The target is a bacterial Fic family protein, possibly just one domain of it.

Target sequence: MEHTDPDTDPVQKLLYVFREKPEQGIADPMKALGLSHKPTFRRNYLNPALSQGYLERTIPDKPNSPAQKYRLTGKGRQLIH

Starting nanobody, numbered sequentially along the chain: QVQLVESGGGLVQPGGSLRLSCAASGFTFSDYNLYWVRQAPGKGPEWLSHMLRGESEGKYTDSVKGRFTISRDNAKNTLYLQMNSLKPDDTAVYYCVAEGGYYPSPIYWGQGTQVTVSS

This is the structural model for those sequences.
């Protein structure tokens, strides 16, 4: 399901945050979305965006790296244009 | 100079199979995100499948999940799409698409290969 109403879709909301700053960690996107609970953000926003290929890890070889950031993919950029 | 050249398209009957190939050059193949995108007449592009850099498994949109298989052969710099159980709705131009694992990366498109599923 690659096309949804952006006003109600957590993944689309997250992608719009990454449109403004395409490569970032989780702190700023959580603040922009009004979220303070990391597991909720990961479960409902980040992990679905990663699974659908809209975001990617900058360090995919080390998924638990403390330096991990996330970045819009070409697929993600096309969805939110 | 990045090049993506698709091949393997053609006319096939419903229920049939085709294997698309995408020969890539001009970049470090294993470091790029790779996609198959199709465009049917009168429709927007559909991003069917991808293998992001560092991933060993493909991901798929619902319309092709279970029927199509993406794979990459890094030794041959080639991306594949195995298409089984083809339906008339799969008729489209199929594009190989690549982008670097950095931002901003240009998005590179092949010329496309036509797949026609018709009885």
């Amino acid at each position: 399901m690659e096309h949804t109403d952006p006003d109600t879709d957590p993944v689309q909301k997250l992608l719009y945050v990454f449109r403004e700053k395409p490569e970032q960690g989780i702190a700023d996107p959580m603040k922009a979305l009004g979220l303070s609970h990391k597991p909720t953000f990961r479960r409902n926003y980040l992990n679905p965006a990663l699974s659908q290929g809209y975001l990617e890890r900058t360090i995919p070889d080390k998924p638990n790296s403390p330096a991990q950031k996330y970045r819009l993919t070409g697929k993600g950029r096309q969805l939110i244009h | 100079q990045v090049q993506l050249v698709e091949s393997g398209g053609g006319l096939v009957q419903p229920g049939g199979s085709l294997r698309l190939s995408c020969a890539a050059s001009g970049f470090t193949f294993s470091d790029y995100n790779l996609y198959w995108v199709r465009q049917a007449p009168g429709k927007g592009p559909e991003w069917l499948s991808h293998m992001l850099r560092g991933e060993s498994e493909g991901k798929y949109t619902d319309s092709v999940k279970g029927r199509f298989t993406i794979s990459r052969d890094n030794a041959k710099n080639t991306l594949y799409l195995q298409m089984n159980s083809l339906k008339p709705d799969d008729t489209a131009v199929y594009y190989c698409v690549a982008e670097g694992g950095y931002y901003p990366s240009p998005i590179y498109w092949g010329q496309g290969t036509q797949v026609t599923v018709s009885s």

All structures and binding effects here were predicted from computer models of the interface, and none was measured.

## Round 1: K59T, G101D, Y102K and S105L

The nanobody received K59T in CDR2 and G101D, Y102K and S105L in CDR3. Computed binding went down sharply, and the variant could not be placed reliably on the target.

In the starting design, the backbones of G101 and S105 hydrogen-bonded to the target's R71 and R77, respectively, while K59 and Y102 only grazed the surface. New side chains can disturb backbone bonds by reshaping a loop, but no single replacement could be blamed.

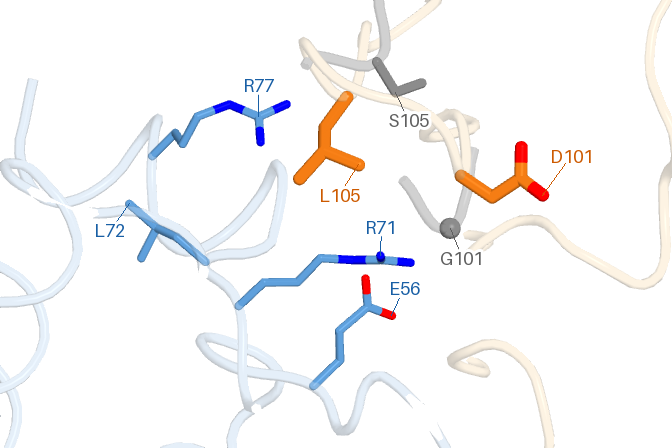
S105L and G101D with target E56, R71, L72 and R77; old side chains are gray, new ones orange and target residues blue. Each close-up shows one of several predicted models, with close polar atoms joined by dashes; a bond that most other predictions lack is treated as absent in the text.

## Round 2: E55S, E99D, G100K and P106E

E55S in CDR2 was combined with E99D, G100K and P106E in CDR3. The predicted effect was negative, and the binding geometry became uncertain.

Of these residues, only E99 had steadily engaged the target. It packed against T73, hydrogen-bonded to the G74 backbone and formed a salt bridge with R77, though it also lay near the like-charged E56. Glycine and proline shape loops, so replacing G100 and P106 may have mattered even without direct contacts.

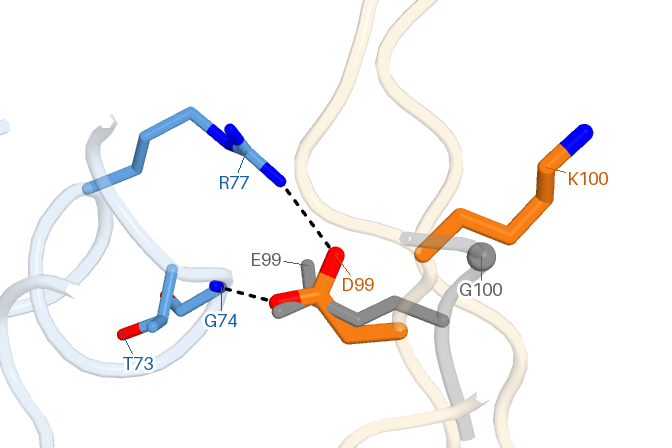
E99D and G100K beside target T73, G74 and R77.

## Round 3: Y103K

Y103K, alone in CDR3, was predicted to diminish binding.

The tyrosine had rested against the target's P22, R71 and R77, and the lysine variant found no dependable position. An aromatic ring offers a broad face to proline and arginine side chains. Lysine probably suffered from both losing that face and bringing positive charge toward the arginines.

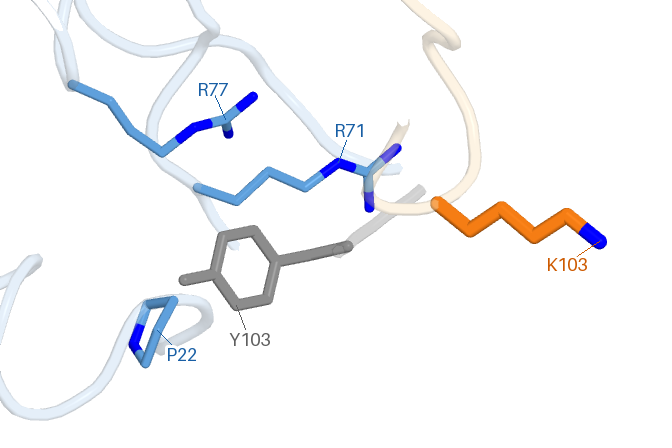
Y103K with target P22, R71 and R77.

## Round 4: S105W

Next came S105W in CDR3. Its predicted effect was strongly negative, leaving the arrangement of the complex unresolved.

S105 had bonded to the target's R77 through its backbone, which tryptophan could also do in principle. The likely difficulty was accommodating a large ring system while keeping that backbone in place.

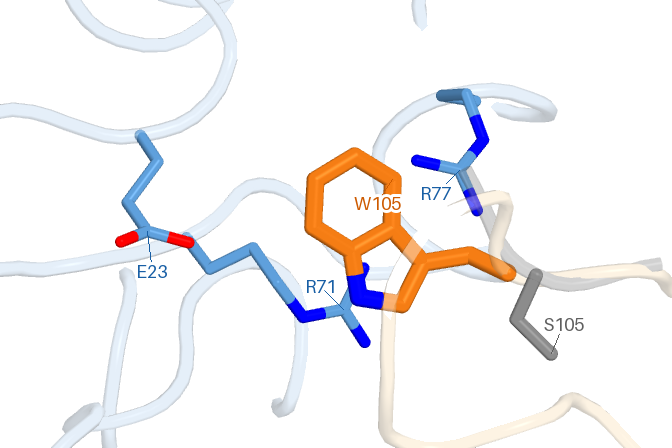
S105W near target E23, R71 and R77.

## Round 5: H50N and Y103E

Pairing H50N in CDR2 with Y103E in CDR3 sent computed binding far down, with no trustworthy model of the interface.

H50 had only brushed the target's S51, Q52, G53 and K75. Glutamate at 103 might seem a good match for target R71 and R77, but it removed the ring that packed against them. Together with round 3, this suggested that packing mattered more than charge there, although H50N may have contributed.

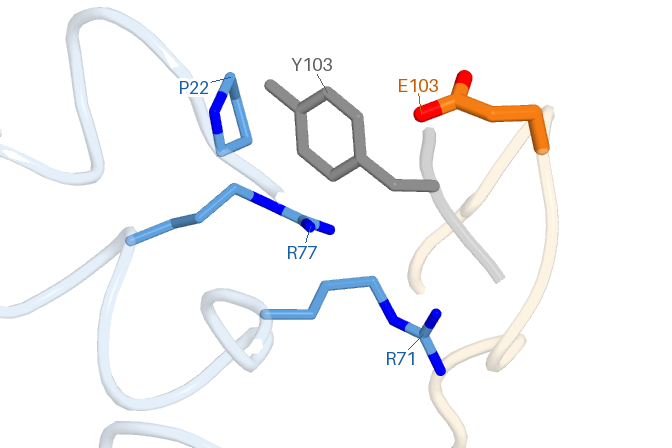
Y103E, laid onto the earlier design's pose, with target P22, R71 and R77.

## Round 6: Y35F and G101S

Y35F in CDR1 and G101S in CDR3 were together predicted to boost binding. This variant replaced the starting design as the incumbent, the best so far.

Y35 had skimmed the target's T73, G74 and K75, whereas F35 packed against K75, whose hydrocarbon stem suits a nonpolar ring. S101 kept the backbone bond to target R71 and added side-chain hydrogen bonds to E56 and R71. Elsewhere, the nanobody's I107 gained packing with target Q78, and its R53 lost a salt bridge to E56. Either replacement could have driven the gain.

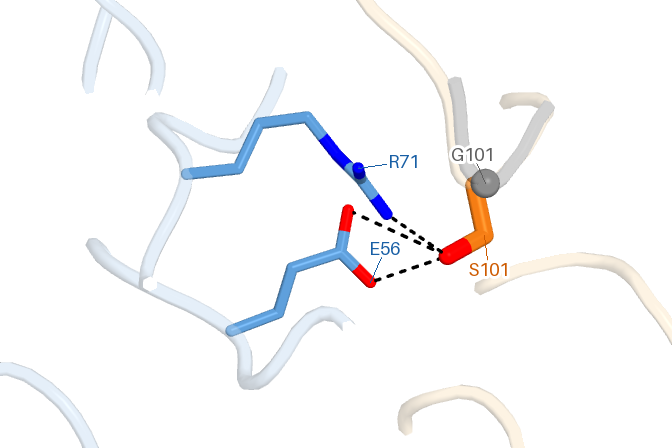
G101S next to target E56 and R71.

## Round 7: R53T

With R53T in CDR2, computed binding fell steeply from the incumbent's level, and no clear docking position emerged.

R53 had hydrogen-bonded to the backbone of target T58 and lain against P60, despite the nearby positive charge of R71. Threonine was probably too short to supply the same bonding and packing.

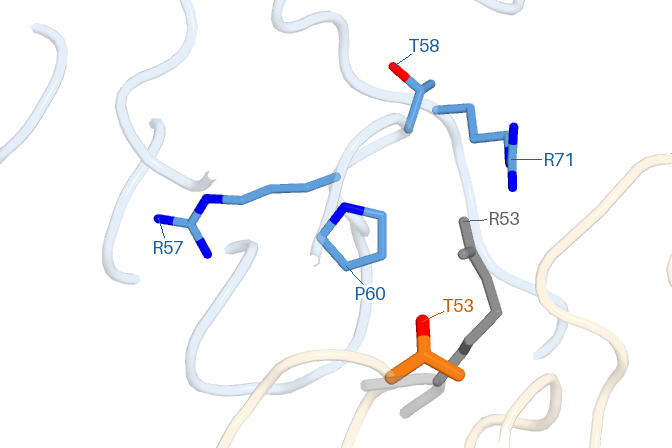
R53T with target R57, T58, P60 and R71.

## Round 8: R53W, K59R, S101T and Y102F

This round joined R53W and K59R in CDR2 to S101T and Y102F in CDR3. The predicted effect was heavily negative, and the modelled placement was unreliable.

Tryptophan could not be expected to reproduce R53's bond to the target's T58 backbone. Threonine added a branch where S101 bonded to target E56 and R71. Both were plausible causes, as K59 and Y102 had made only marginal contact, but neither was isolated.

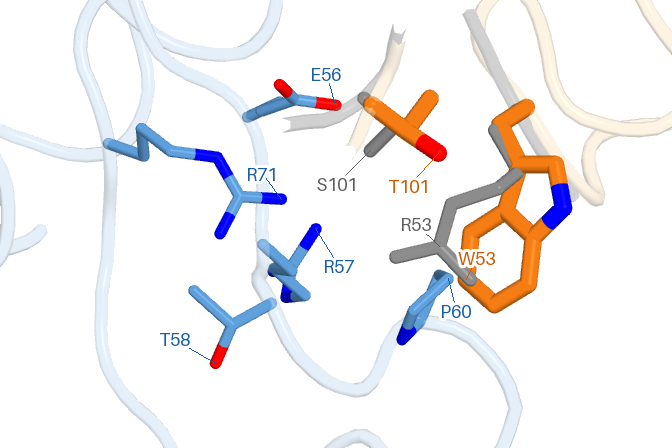
R53W and S101T, laid onto the earlier design's pose, with target E56, R57, T58, P60 and R71.

## Round 9: F35Y, L52R, S101Y and Y103L

F35Y in CDR1, L52R in CDR2, and S101Y and Y103L in CDR3 were predicted to diminish binding greatly. The resulting complex was too uncertain to read contacts from.

Each replaced residue had touched the target: F35 at K75, L52 at E56, S101 at E56 and R71, and Y103 at P22, R71 and R77. Arginine at 52 offered a charge complementary to E56, but any benefit may have been swamped by added bulk or the loss of the ring at 103.

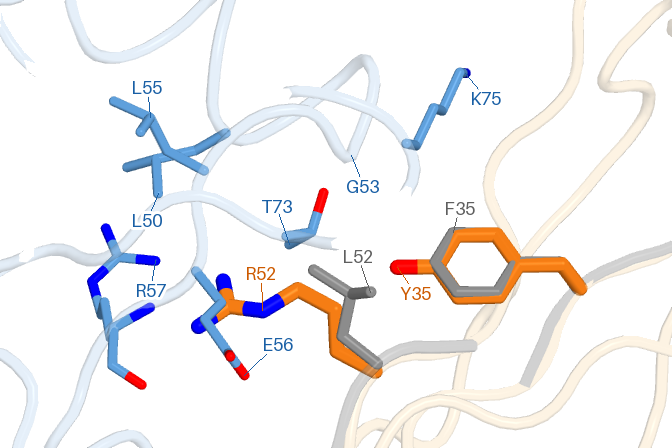
L52R and F35Y, laid onto the earlier design's pose, with target L50, G53, E56, T73 and K75 among the residues drawn.

## Round 10: K59H, S101H, Y102D and S105W

K59H in CDR2 accompanied S101H, Y102D and S105W in CDR3. Computed binding dropped a long way, and the nanobody had no well-defined position.

Larger rings replaced the serines that bonded to the target's E56, R71 and R77. S105W had already been costly alone and might account for the result, so little could be learned about its companions.

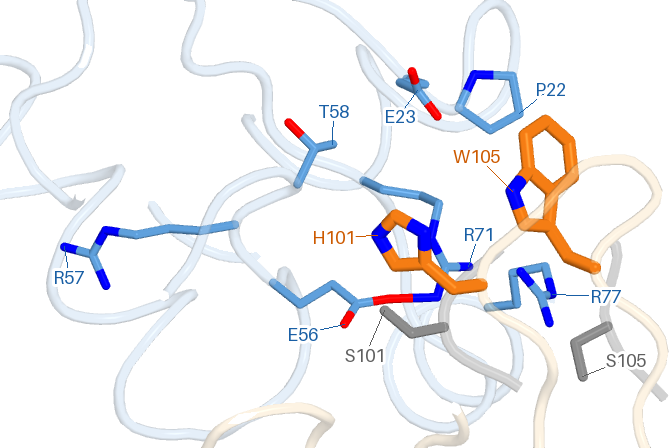
S101H and S105W with target residues including E56, R71 and R77.

## Round 11: E99D

E99D was tried by itself in CDR3. The predicted effect was positive, and the variant became the incumbent.

Aspartate kept the hydrogen bond to the target's G74 backbone and packed on G74 instead of T73, still near the like-charged E56. The nanobody's L52 gained contact with target G53, while S101 lost its side-chain bond to R71. The shorter acid may have allowed a closer fit. Its loss in round 2 had come with other replacements and on a different background.

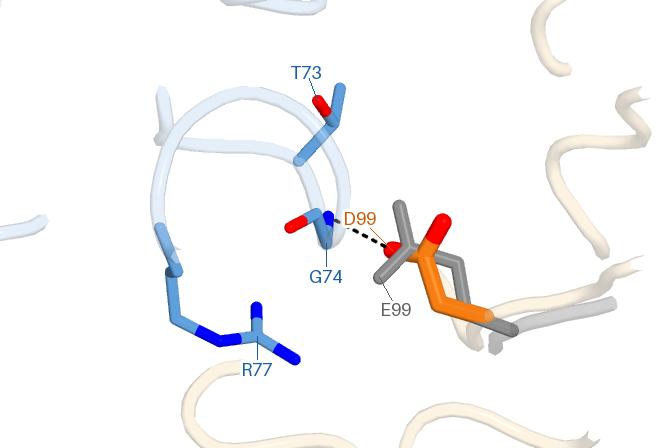
E99D beside target T73, G74 and R77.

## Round 12: N33D and S105T

N33D in CDR1 plus S105T in CDR3 was predicted to diminish binding severely, and no credible interface was obtained.

N33 had hydrogen-bonded to the target's E56. Asparagine can donate a hydrogen bond to a carboxylate, whereas aspartate normally cannot and would repel it. That was a likely explanation, though threonine's branch could also have disturbed the backbone bond from position 105 to target R77.

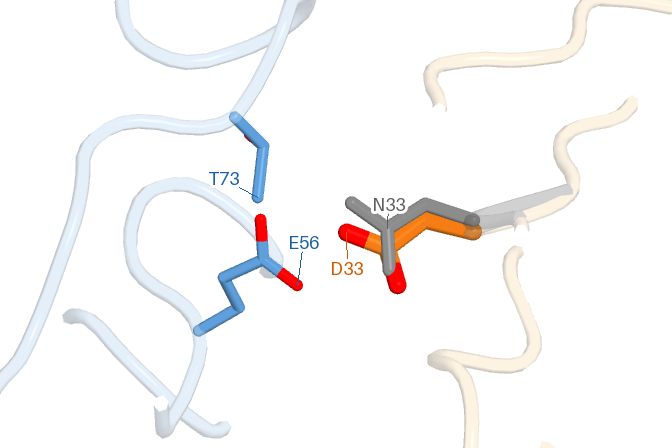
N33D, laid onto the earlier design's pose, with target E56 and T73.

## Round 13: L52I, E55D, S101G and Y102S

L52I and E55D in CDR2 were made alongside S101G and Y102S in CDR3. Computed binding went up, and all four passed into the new incumbent.

I52 packed against the target's G53 and E56, as leucine had. Position 55 stayed without a steady contact, and S102 gave up tyrosine's faint touch on R71. Restoring G101 removed the hydrogen bonds to target E56 and R71, and Y103 stopped packing on R77. These contacts did not explain the gain, but they showed that the bonds from position 101 were dispensable in this combination.

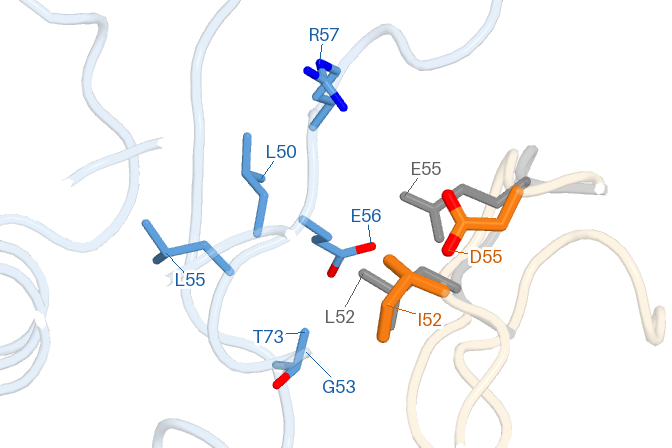
L52I and E55D with target L50, G53, L55, E56, R57 and T73.

## Round 14: F35Y, I52L, D99E and S105D

Three reversions, F35Y in CDR1, I52L in CDR2 and D99E in CDR3, came with S105D, also in CDR3. The predicted effect was strongly negative.

Some contacts looked attractive. Y35 added a hydrogen bond to the target's G74 backbone, E99 formed a salt bridge with R77, and D105 kept the backbone bond to R77. However, L52 packed on target T73 instead of G53 and E56. The nanobody's H50 also lost its bond to the S51 backbone and its packing on Q52 and G53. The weakened CDR2 grip may have outweighed the new polar contacts.

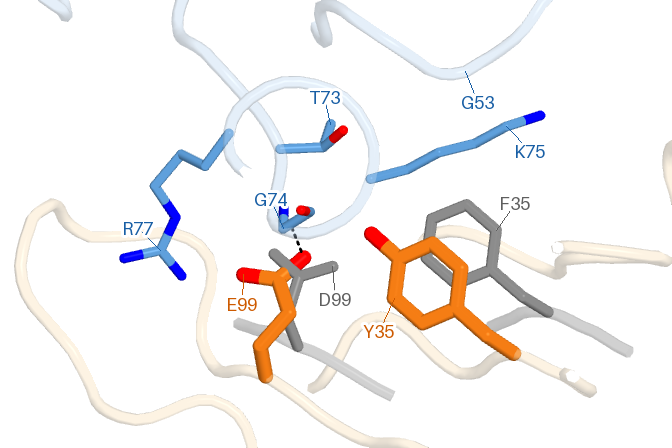
D99E and F35Y with target G53, T73, G74, K75 and R77.

## Round 15: R53Y

R53Y in CDR2 brought computed binding down.

In this incumbent, R53 again formed a salt bridge with the target's E56, and it hydrogen-bonded to the R57 backbone. Tyrosine retained only the packing against P60. Relief from the like charge of target R71 and a new salt bridge between D99 and target R77 apparently did not compensate. As in round 7, arginine's long reach and polar tip seemed important.

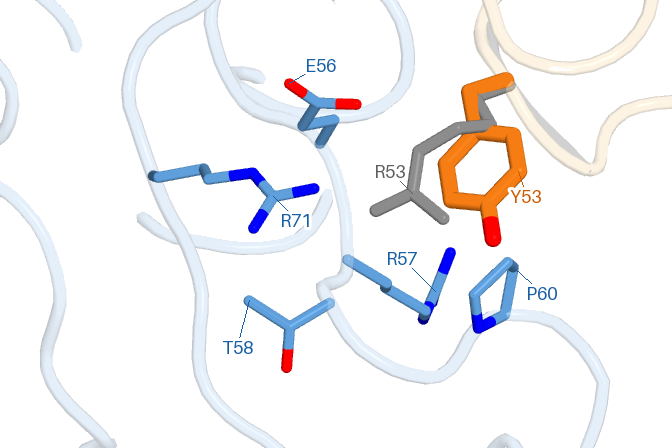
R53Y with target E56, R57, T58, P60 and R71.

## Round 16: N33H

The single replacement N33H in CDR1 had a large negative predicted effect, and the nanobody's placement became doubtful.

Histidine can donate a hydrogen bond, as N33 did to the target's E56, but its ring is bulkier and presents the donor differently. This site therefore appeared to need asparagine's size and geometry as well as its polarity.

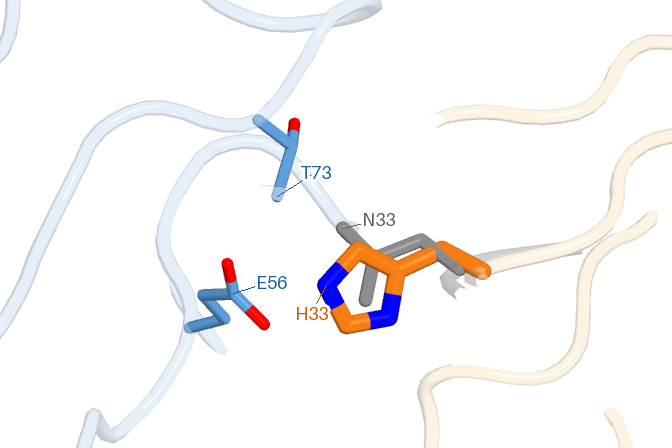
N33H beside target E56 and T73.

## Round 17: H50L, G54W, D99S and Y103F

H50L and G54W in CDR2, with D99S and Y103F in CDR3, were predicted to diminish binding substantially. No convincing bound arrangement remained.

Leucine lacked the polar group with which H50 had bonded to the target's S51 backbone. Tryptophan added bulk where G54 passed target P60, and serine removed the acid that bonded to G74. F103 preserved an aromatic ring, but this combination could not show whether that sufficed.

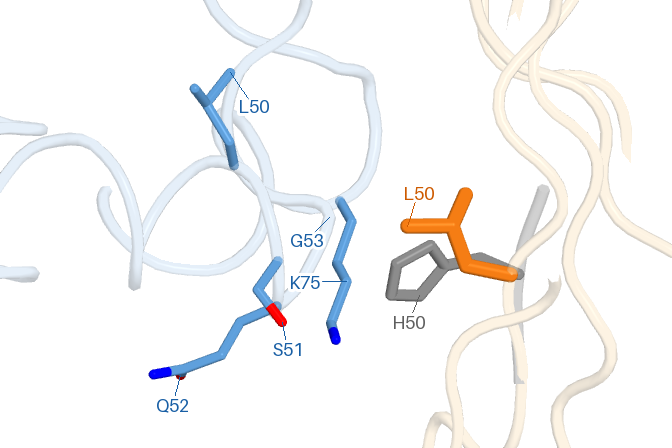
H50L, laid onto the earlier design's pose, with target L50, S51, Q52, G53 and K75.

## Round 18: F35Y and I52L

F35Y in CDR1 and I52L in CDR2 were tried as a pair. Computed binding went down, though less than in round 14.

Y35 still packed on the target's K75, and L52 on G53 and E56. D99 even ceased to sit close to target E56. The contacts thus left the loss unexplained, and the preference for F35 with I52 could not be assigned to either alone.

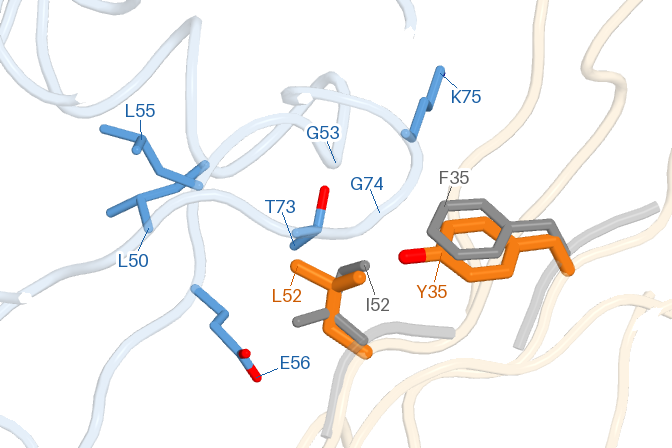
I52L and F35Y with target residues including G53, E56 and K75.

## Round 19: G54N

For G54N in CDR2, the predicted effect was negative.

Asparagine packed against the target's P60, which glycine had scarcely reached, but the nanobody's I52 lost its packing on target G53 and E56. Glycine may have permitted a loop shape that kept I52 seated.

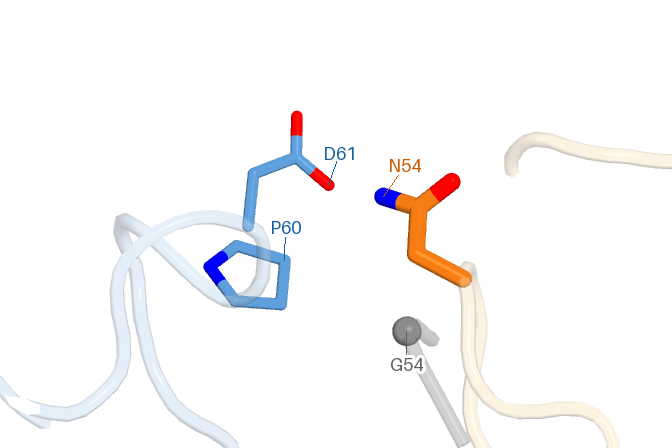
G54N near target P60 and D61.

## What this target wants

The best design was the round 13 incumbent. It differed from the start by Y35F, L52I, E55D, E99D and Y102S, and had a confidently modelled interface with much better predicted binding.

Final sequence: QVQLVESGGGLVQPGGSLRLSCAASGFTFSDYNLFWVRQAPGKGPEWLSHMIRGDSEGKYTDSVKGRFTISRDNAKNTLYLQMNSLKPDDTAVYYCVADGGSYPSPIYWGQGTQVTVSS

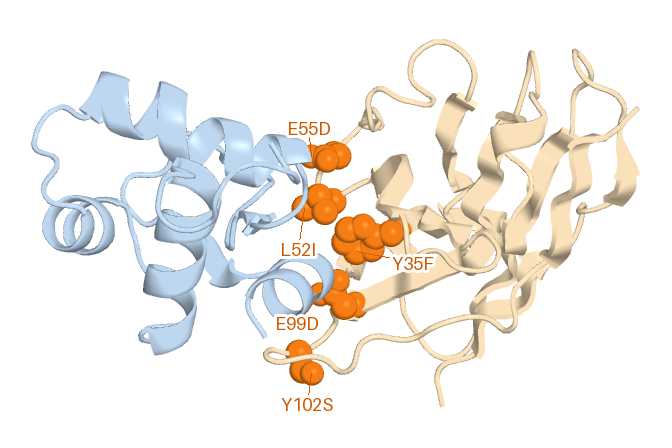
The final complex, with the target pale blue, the nanobody pale orange and side chains that differ from the start as orange spheres.

Around the target's E56, the predictions favored the nanobody's N33 as a compact hydrogen-bond donor and R53 as a long, positive side chain that also reached the R57 backbone and P60. They favored aromatic Y103 against target P22 and R71, a small serine at 105 with its backbone bonded to R77, and the short acid D99 at G74.

Packing completed the preferred interface: F35 and framework W47 against target K75, I52 against G53 and E56, and I107 against G74 and Q78. H50 bonded to the target's S51 backbone and packed on Q52 and G53, though it was never tested alone.

The predictions argued against replacing N33, R53 or G54, putting a charge in place of Y103, or adding bulk at 105. They also warned against chasing individual contacts, since a new salt bridge to the target's R77 or closer packing on P60 came with lower computed binding when CDR2 lost its hold elsewhere.